# Reshaping a nanobody against a flavodoxin domain

The target is a flavodoxin domain-containing protein from a Bacillota bacterium. Its binding site combines nonpolar side chains from helices with neighbouring strands and glycine-rich loops.

Target sequence: MKTLVIFESKYGSTEKYATDIAKRVDGDLCPFKKVKWKNIHDYDIIVFGSYIRGGKIQKIDDFLQHWEEMKDKAVLLFATGMGMANKESRENLIQTNVLGDYHLRFYQFRGSFDFSKLNFMDRLMFAQSLKFMEAHPELAGGNPQDISWVKDNPIEVYDNEKVDRVVNVIQEIKLGEASK

Starting nanobody: EVQLQASGGGFVQPGGSLRLSCAASGYTFSGFAMGWFRQAPGKEREFVSAIKNDDGGSTYYADSVKGRFTISRDNSKNTVYLQMNSLRAEDTATYYCAPIPGSLSQLFDFGFLYWGQGTQVTVSS

None of these binders has been made or assayed; structures and outcomes alike are computed. Numbering runs sequentially along each chain, without an antibody scheme. Each design is compared with its parent, the best design so far.

## Leu104 to Pro, Phe108 to Leu, Asp109 to Glu, Leu113 to Gln

Problem: What is the net effect of these CDR3 replacements?

Solution: A net loss in predicted binding, so the parent stays. In the parent, Leu104, Phe108 and Leu113 cover largely nonpolar surface, and Asp109 hydrogen-bonds to the backbone of target Met82. The new design cannot be placed reliably, and no single replacement can be blamed.

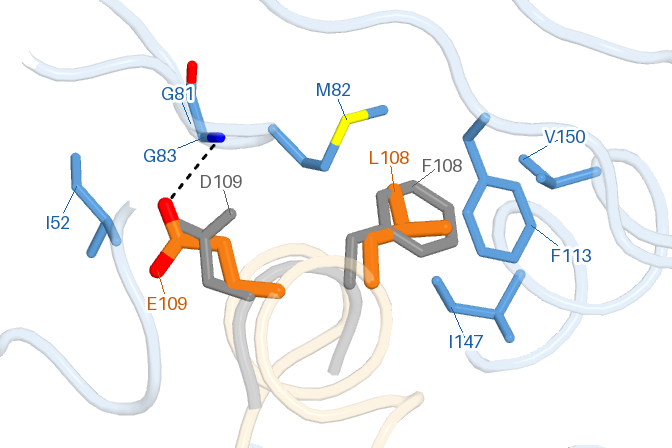
Phe108 to Leu and Asp109 to Glu near target Met82 and Phe113, with old side chains gray, new ones orange and target residues blue. The close-ups each come from a single predicted structure, whose polar contacts are dashed; the text counts only contacts that most of the models share.

## Thr28 to Val, Phe108 to Leu

Problem: What happens to binding with this pair?

Solution: It is predicted to improve greatly, and this design becomes the parent. In CDR1, Val28 loses threonine's side-chain hydrogen bond to target Gly54 but keeps the backbone one, adding contact with target Gly55 and Thr96. Leu108 still rests against target Met82, Phe113 and Phe126, while leaving Val150 and Ile155. Either nonpolar replacement may fit better; their contributions cannot be separated.

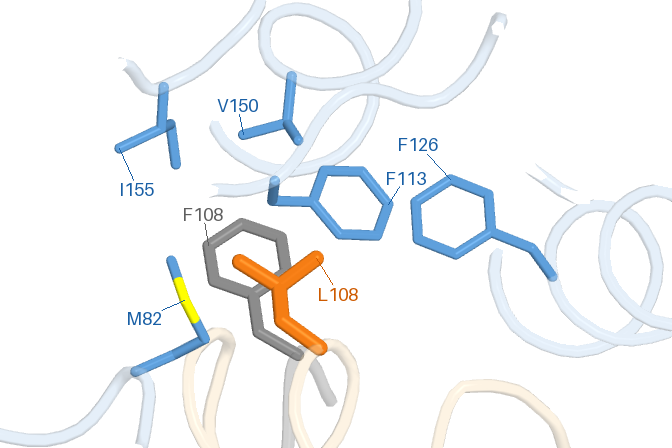
Phe108 to Leu among target Met82, Phe113, Phe126, Val150 and Ile155.

## Val28 to Thr, Ile100 to Met, Leu107 to Phe, Phe112 to Glu

Problem: What verdict would you give these replacements?

Solution: Strongly unfavourable; predicted binding falls, and the parent is kept. The parent's Ile100 and Leu107 touch target phenylalanines, while its Phe112 lies against target Arg53, Asp122 and Met125. Glutamate might be repelled by that aspartate, but the new binding geometry is uncertain.

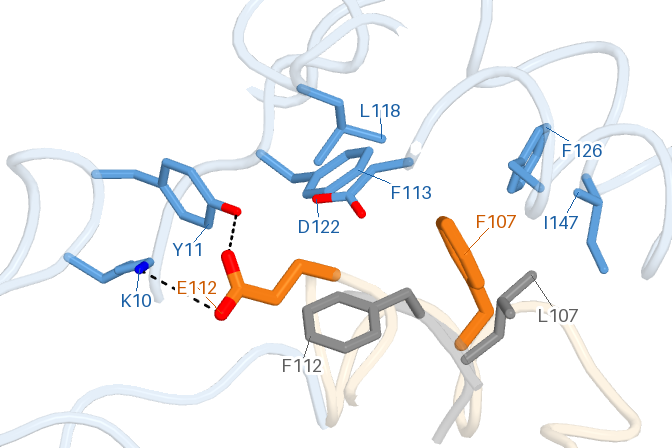
Phe112 to Glu and Leu107 to Phe, with target Tyr11, Asp122, Phe126 and Ile147.

## Leu104 to Trp

Problem: What is the net effect of giving the parent tryptophan here?

Solution: A large predicted loss, so leucine stays. Leu104 contacts target Ile147 and Val150, whereas tryptophan contacts Ile147 and Ile155. Binder Trp115 also loses target Met125, suggesting that the bulky ring shifts CDR3 even though its nonpolar character suits the patch.

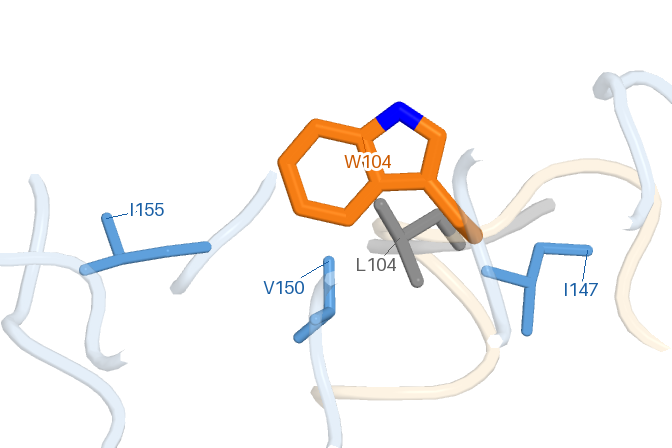
Leu104 to Trp beside target Ile147, Val150 and Ile155.

## Val28 to Thr, Ser58 to Thr, Phe112 to Gly, Leu113 to Phe

Problem: What happens to binding if we go with this set?

Solution: Modelled binding weakens, and the parent stands. Gly112 only grazes target Met125 and Phe126, giving up the ring's packing, a plausible cost. Thr28 regains its extra hydrogen bond but loses target Gly55. Binder position 58 makes no lasting contact either way, and position 113 still touches target Ser129.

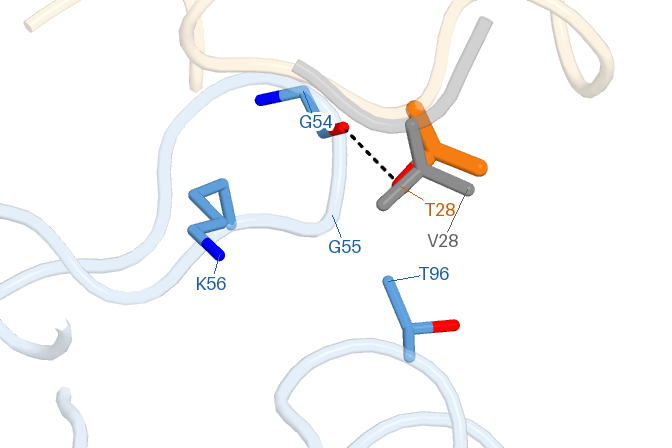
Val28 to Thr near target Gly54, Gly55, Lys56 and Thr96.

## Val28 to Ala, Leu108 to Glu

Problem: How would you judge this pair for binding?

Solution: Very unfavourable; computed binding drops, and neither replacement is kept. No dependable pose emerges. Glutamate would bring charge to where Leu108 meets target Met82, Phe113 and Phe126, which is probably costly, and alanine offers less packing surface than valine.

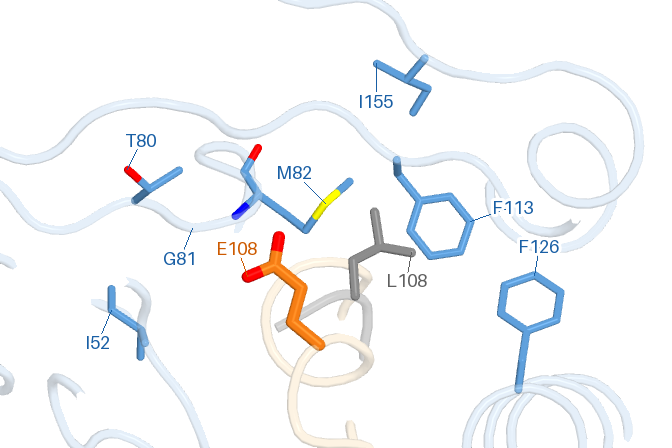
Leu108 to Glu among target Ile52, Met82, Phe113 and Phe126.

## Tyr27 to Leu, Ala33 to Asn, Gly102 to Ser, Leu113 to Phe

Problem: What is the net effect of altering the parent this way?

Solution: A net gain in predicted binding, giving a new parent. Asn33 hydrogen-bonds to the backbone of target Leu139, where alanine has no stable contact. Binder Phe113 extends from target Ser129 to Gln128 and Phe132, and its backbone bonds to Ser129. Leu27 still touches target Gly54, while Ser102 loses glycine's backbone bond to target Gly141. The credit belongs to the group.

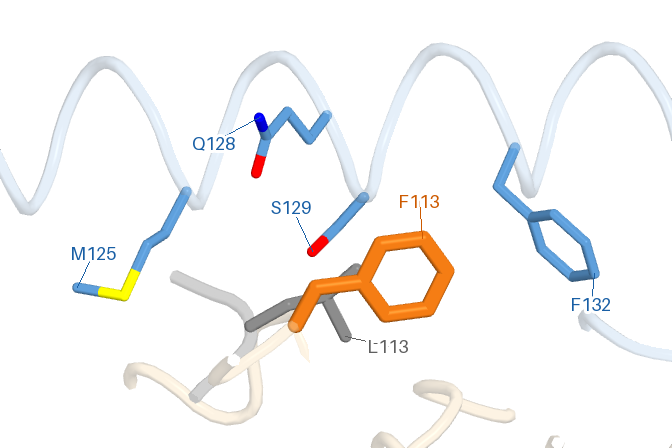
Leu113 to Phe beside target Met125, Gln128, Ser129 and Phe132.

## Val28 to Leu, Ile100 to Glu, Leu107 to Glu, Asp109 to Phe

Problem: How does binding respond to these replacements?

Solution: It is predicted to get much weaker, so the parent remains. Without a trustworthy pose, the reasons are tentative. Glutamates replace side chains that cover nonpolar target Phe126, Phe132 and Met133, and phenylalanine cannot reproduce Asp109's hydrogen bond to target Met82.

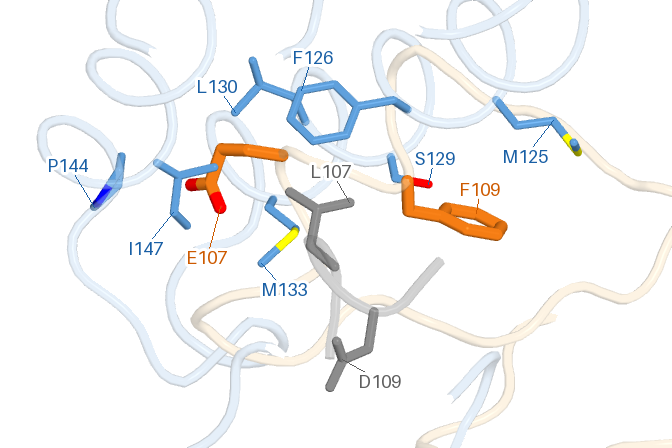
Leu107 to Glu and Asp109 to Phe, laid onto the parent's pose, with target Phe126, Ser129 and Met133.

## Phe32 to Leu, Leu108 to Arg

Problem: What verdict does this pair earn?

Solution: Strongly unfavourable; modelled binding goes down, and the pair is dropped. Leu32 loses the ring's contact with target Gly54. Arg108 still reaches target Met82, Phe113 and Phe126, trading Val150 for Ile155, but probably pays to shed water from its charge among these nonpolar groups.

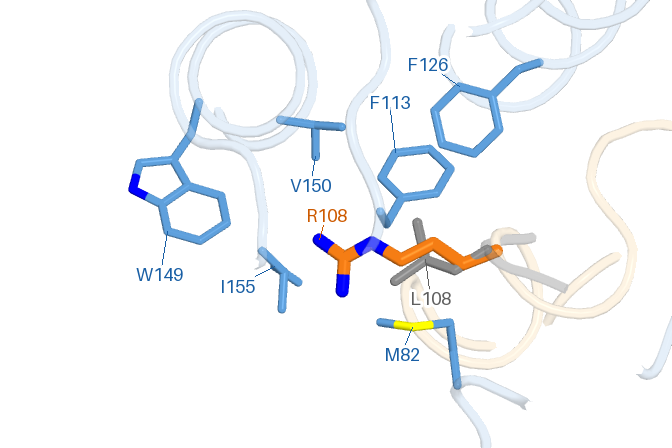
Leu108 to Arg among target Met82, Phe113, Phe126 and Ile155.

## Val28 to Thr, Ser102 to Thr, Leu108 to Phe, Asp109 to Phe

Problem: What is the net effect of this combination?

Solution: A large loss in expected binding, leaving the parent in place. The design has no reliable pose. It reverses the earlier helpful pair at positions 28 and 108 and removes the aspartate nestled against target Ile52, Gly81 and Met82; both changes could contribute.

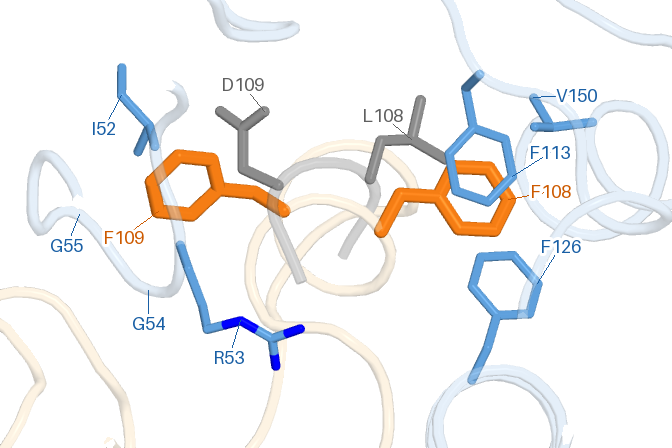
Asp109 to Phe and Leu108 to Phe, laid onto the parent's pose, with target Ile52, Gly54, Phe113 and Phe126.

## Phe113 to Met

Problem: What happens if the binder takes methionine here?

Solution: Predicted binding improves, and this design becomes the parent. Met113 keeps the backbone hydrogen bond to target Ser129 and the packing against Ser129 and Phe132, but releases Gln128. A flexible chain may settle more easily against this helix, although the contacts alone do not explain the gain.

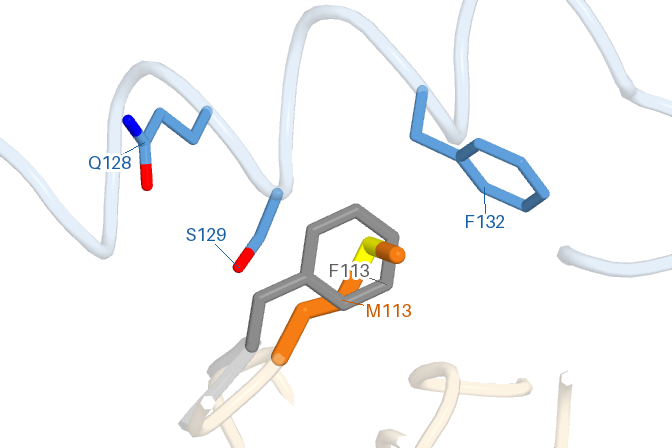
Phe113 to Met beside target Gln128, Ser129 and Phe132.

## Leu27 to Tyr

Problem: What verdict would you give restoring this CDR1 tyrosine?

Solution: Very unfavourable; computed binding falls sharply, so leucine stays. Both residues touch target Gly54, leaving no local explanation. Farther away, some contacts form, while binder Pro101 loses target Met133, Ser103 its backbone bond to target Ala140, and Asp109 its contact with target Ile52. The larger ring may change how the nanobody sits.

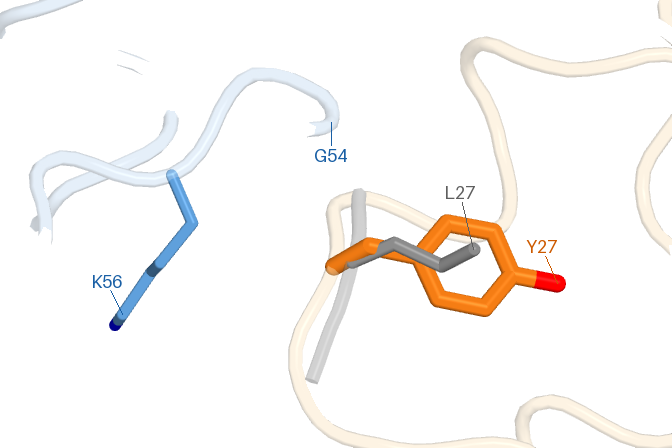
Leu27 to Tyr near target Gly54 and Lys56.

## Pro101 to Glu

Problem: What is the net effect of this CDR3 replacement?

Solution: A large net loss is predicted, and proline is retained. Glutamate exchanges packing against target Met133 for a hydrogen bond to target Ser129, and binder Ser103 loses its backbone bond to target Ala140. Proline's rigid ring may both cover nonpolar surface and hold the loop in shape.

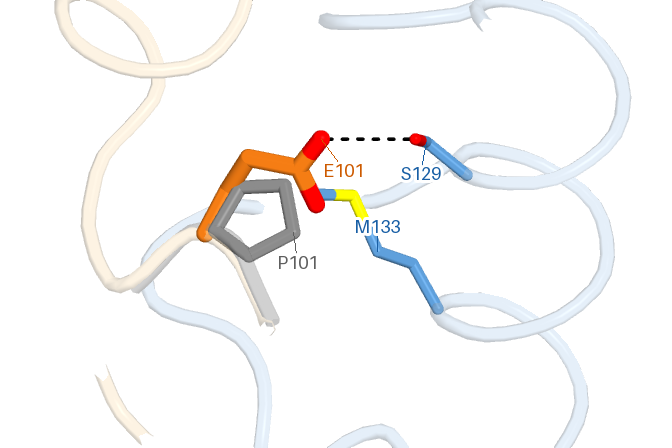
Pro101 to Glu beside target Ser129 and Met133.

## Phe32 to Asp, Leu107 to Tyr, Leu108 to Asp, Gly111 to Asp

Problem: What happens to binding with these replacements?

Solution: It is expected to weaken greatly, so the parent holds. The design finds no convincing placement. The parent's Leu107 and Leu108 surround target Phe126, while its Phe32 touches target Gly54 and its Gly111 brushes it. Added charge probably suits these surroundings poorly, particularly at position 108.

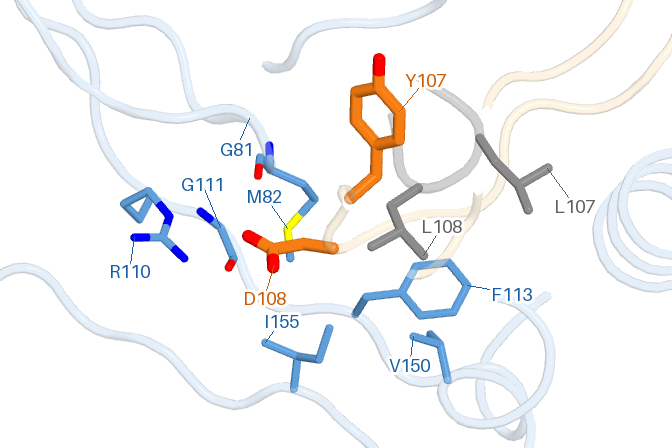
Leu108 to Asp and Leu107 to Tyr, laid onto the parent's pose, with target Met82, Phe113 and Val150.

## Ser102 to Asn, Leu107 to Phe, Asp109 to Glu, Tyr114 to Ser

Problem: How would you rate this set for binding?

Solution: Strongly unfavourable; predicted binding goes down, and the parent is kept. Glu109 preserves the hydrogen bond to target Met82 but loses the backbone bond to target Gly54. Ser114 only skims target Met125, which tyrosine covers, and position 102 remains in light contact. Phe107 adds target Ser129 and Ile147, so broader contact at one position does not ensure a better design.

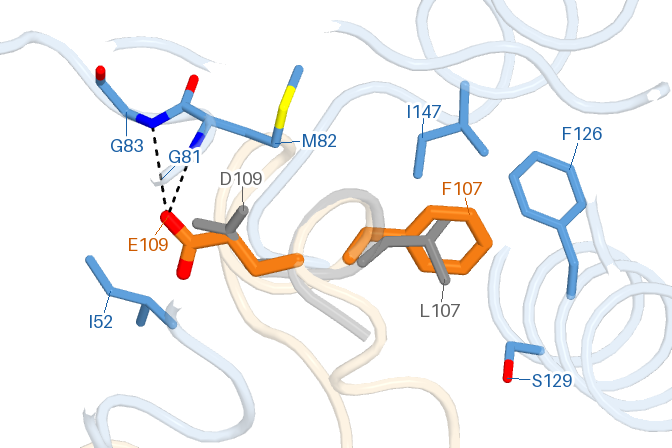
Asp109 to Glu and Leu107 to Phe, with target Ile52, Met82, Phe126 and Ile147.

## What the target wants from a binder

The best design comes from the Phe113 to Met step and is predicted to bind far better than the start, with a confidently modelled interface. Altogether it carries Tyr27 to Leu, Thr28 to Val, Ala33 to Asn, Gly102 to Ser, Phe108 to Leu and Leu113 to Met.

Final nanobody: EVQLQASGGGFVQPGGSLRLSCAASGLVFSGFNMGWFRQAPGKEREFVSAIKNDDGGSTYYADSVKGRFTISRDNSKNTVYLQMNSLRAEDTATYYCAPIPSSLSQLLDFGFMYWGQGTQVTVSS

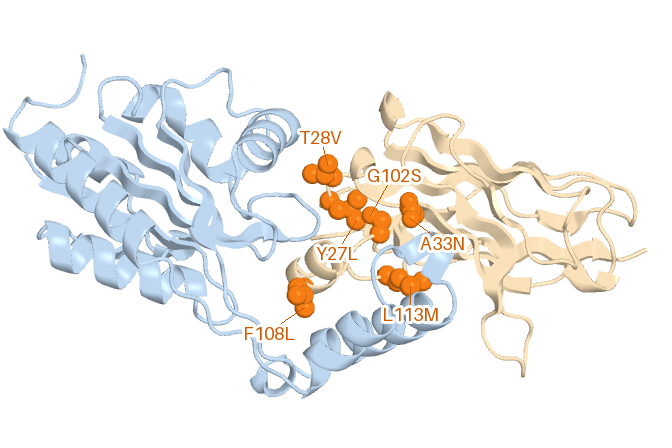
The final complex, with the target pale blue, the binder pale orange and side chains that differ from the start as orange spheres.

The predictions favour moderately sized nonpolar side chains in CDR3: Leu104 against target Ile147 and Val150, Leu107 and Leu108 around target Phe126, Ile100 and Met113 against target Phe132, and Pro101 against target Met133. The binder's aromatic Phe112 and Tyr114 cover target Met125, while its Leu27, Val28 and Phe32 meet the target's Gly54 loop.

The favoured polar contacts mostly involve target backbone. Binder Asn33 and Asp109 reach it through their side chains, and Val28, Ser103 and Asp109 through their own backbones.

Single replacements argue against tryptophan at binder position 104, tyrosine at 27 and glutamate at 101. Combined replacements suggest, less directly, keeping aspartate at 109 and avoiding charge at 100, 107, 108 and 112.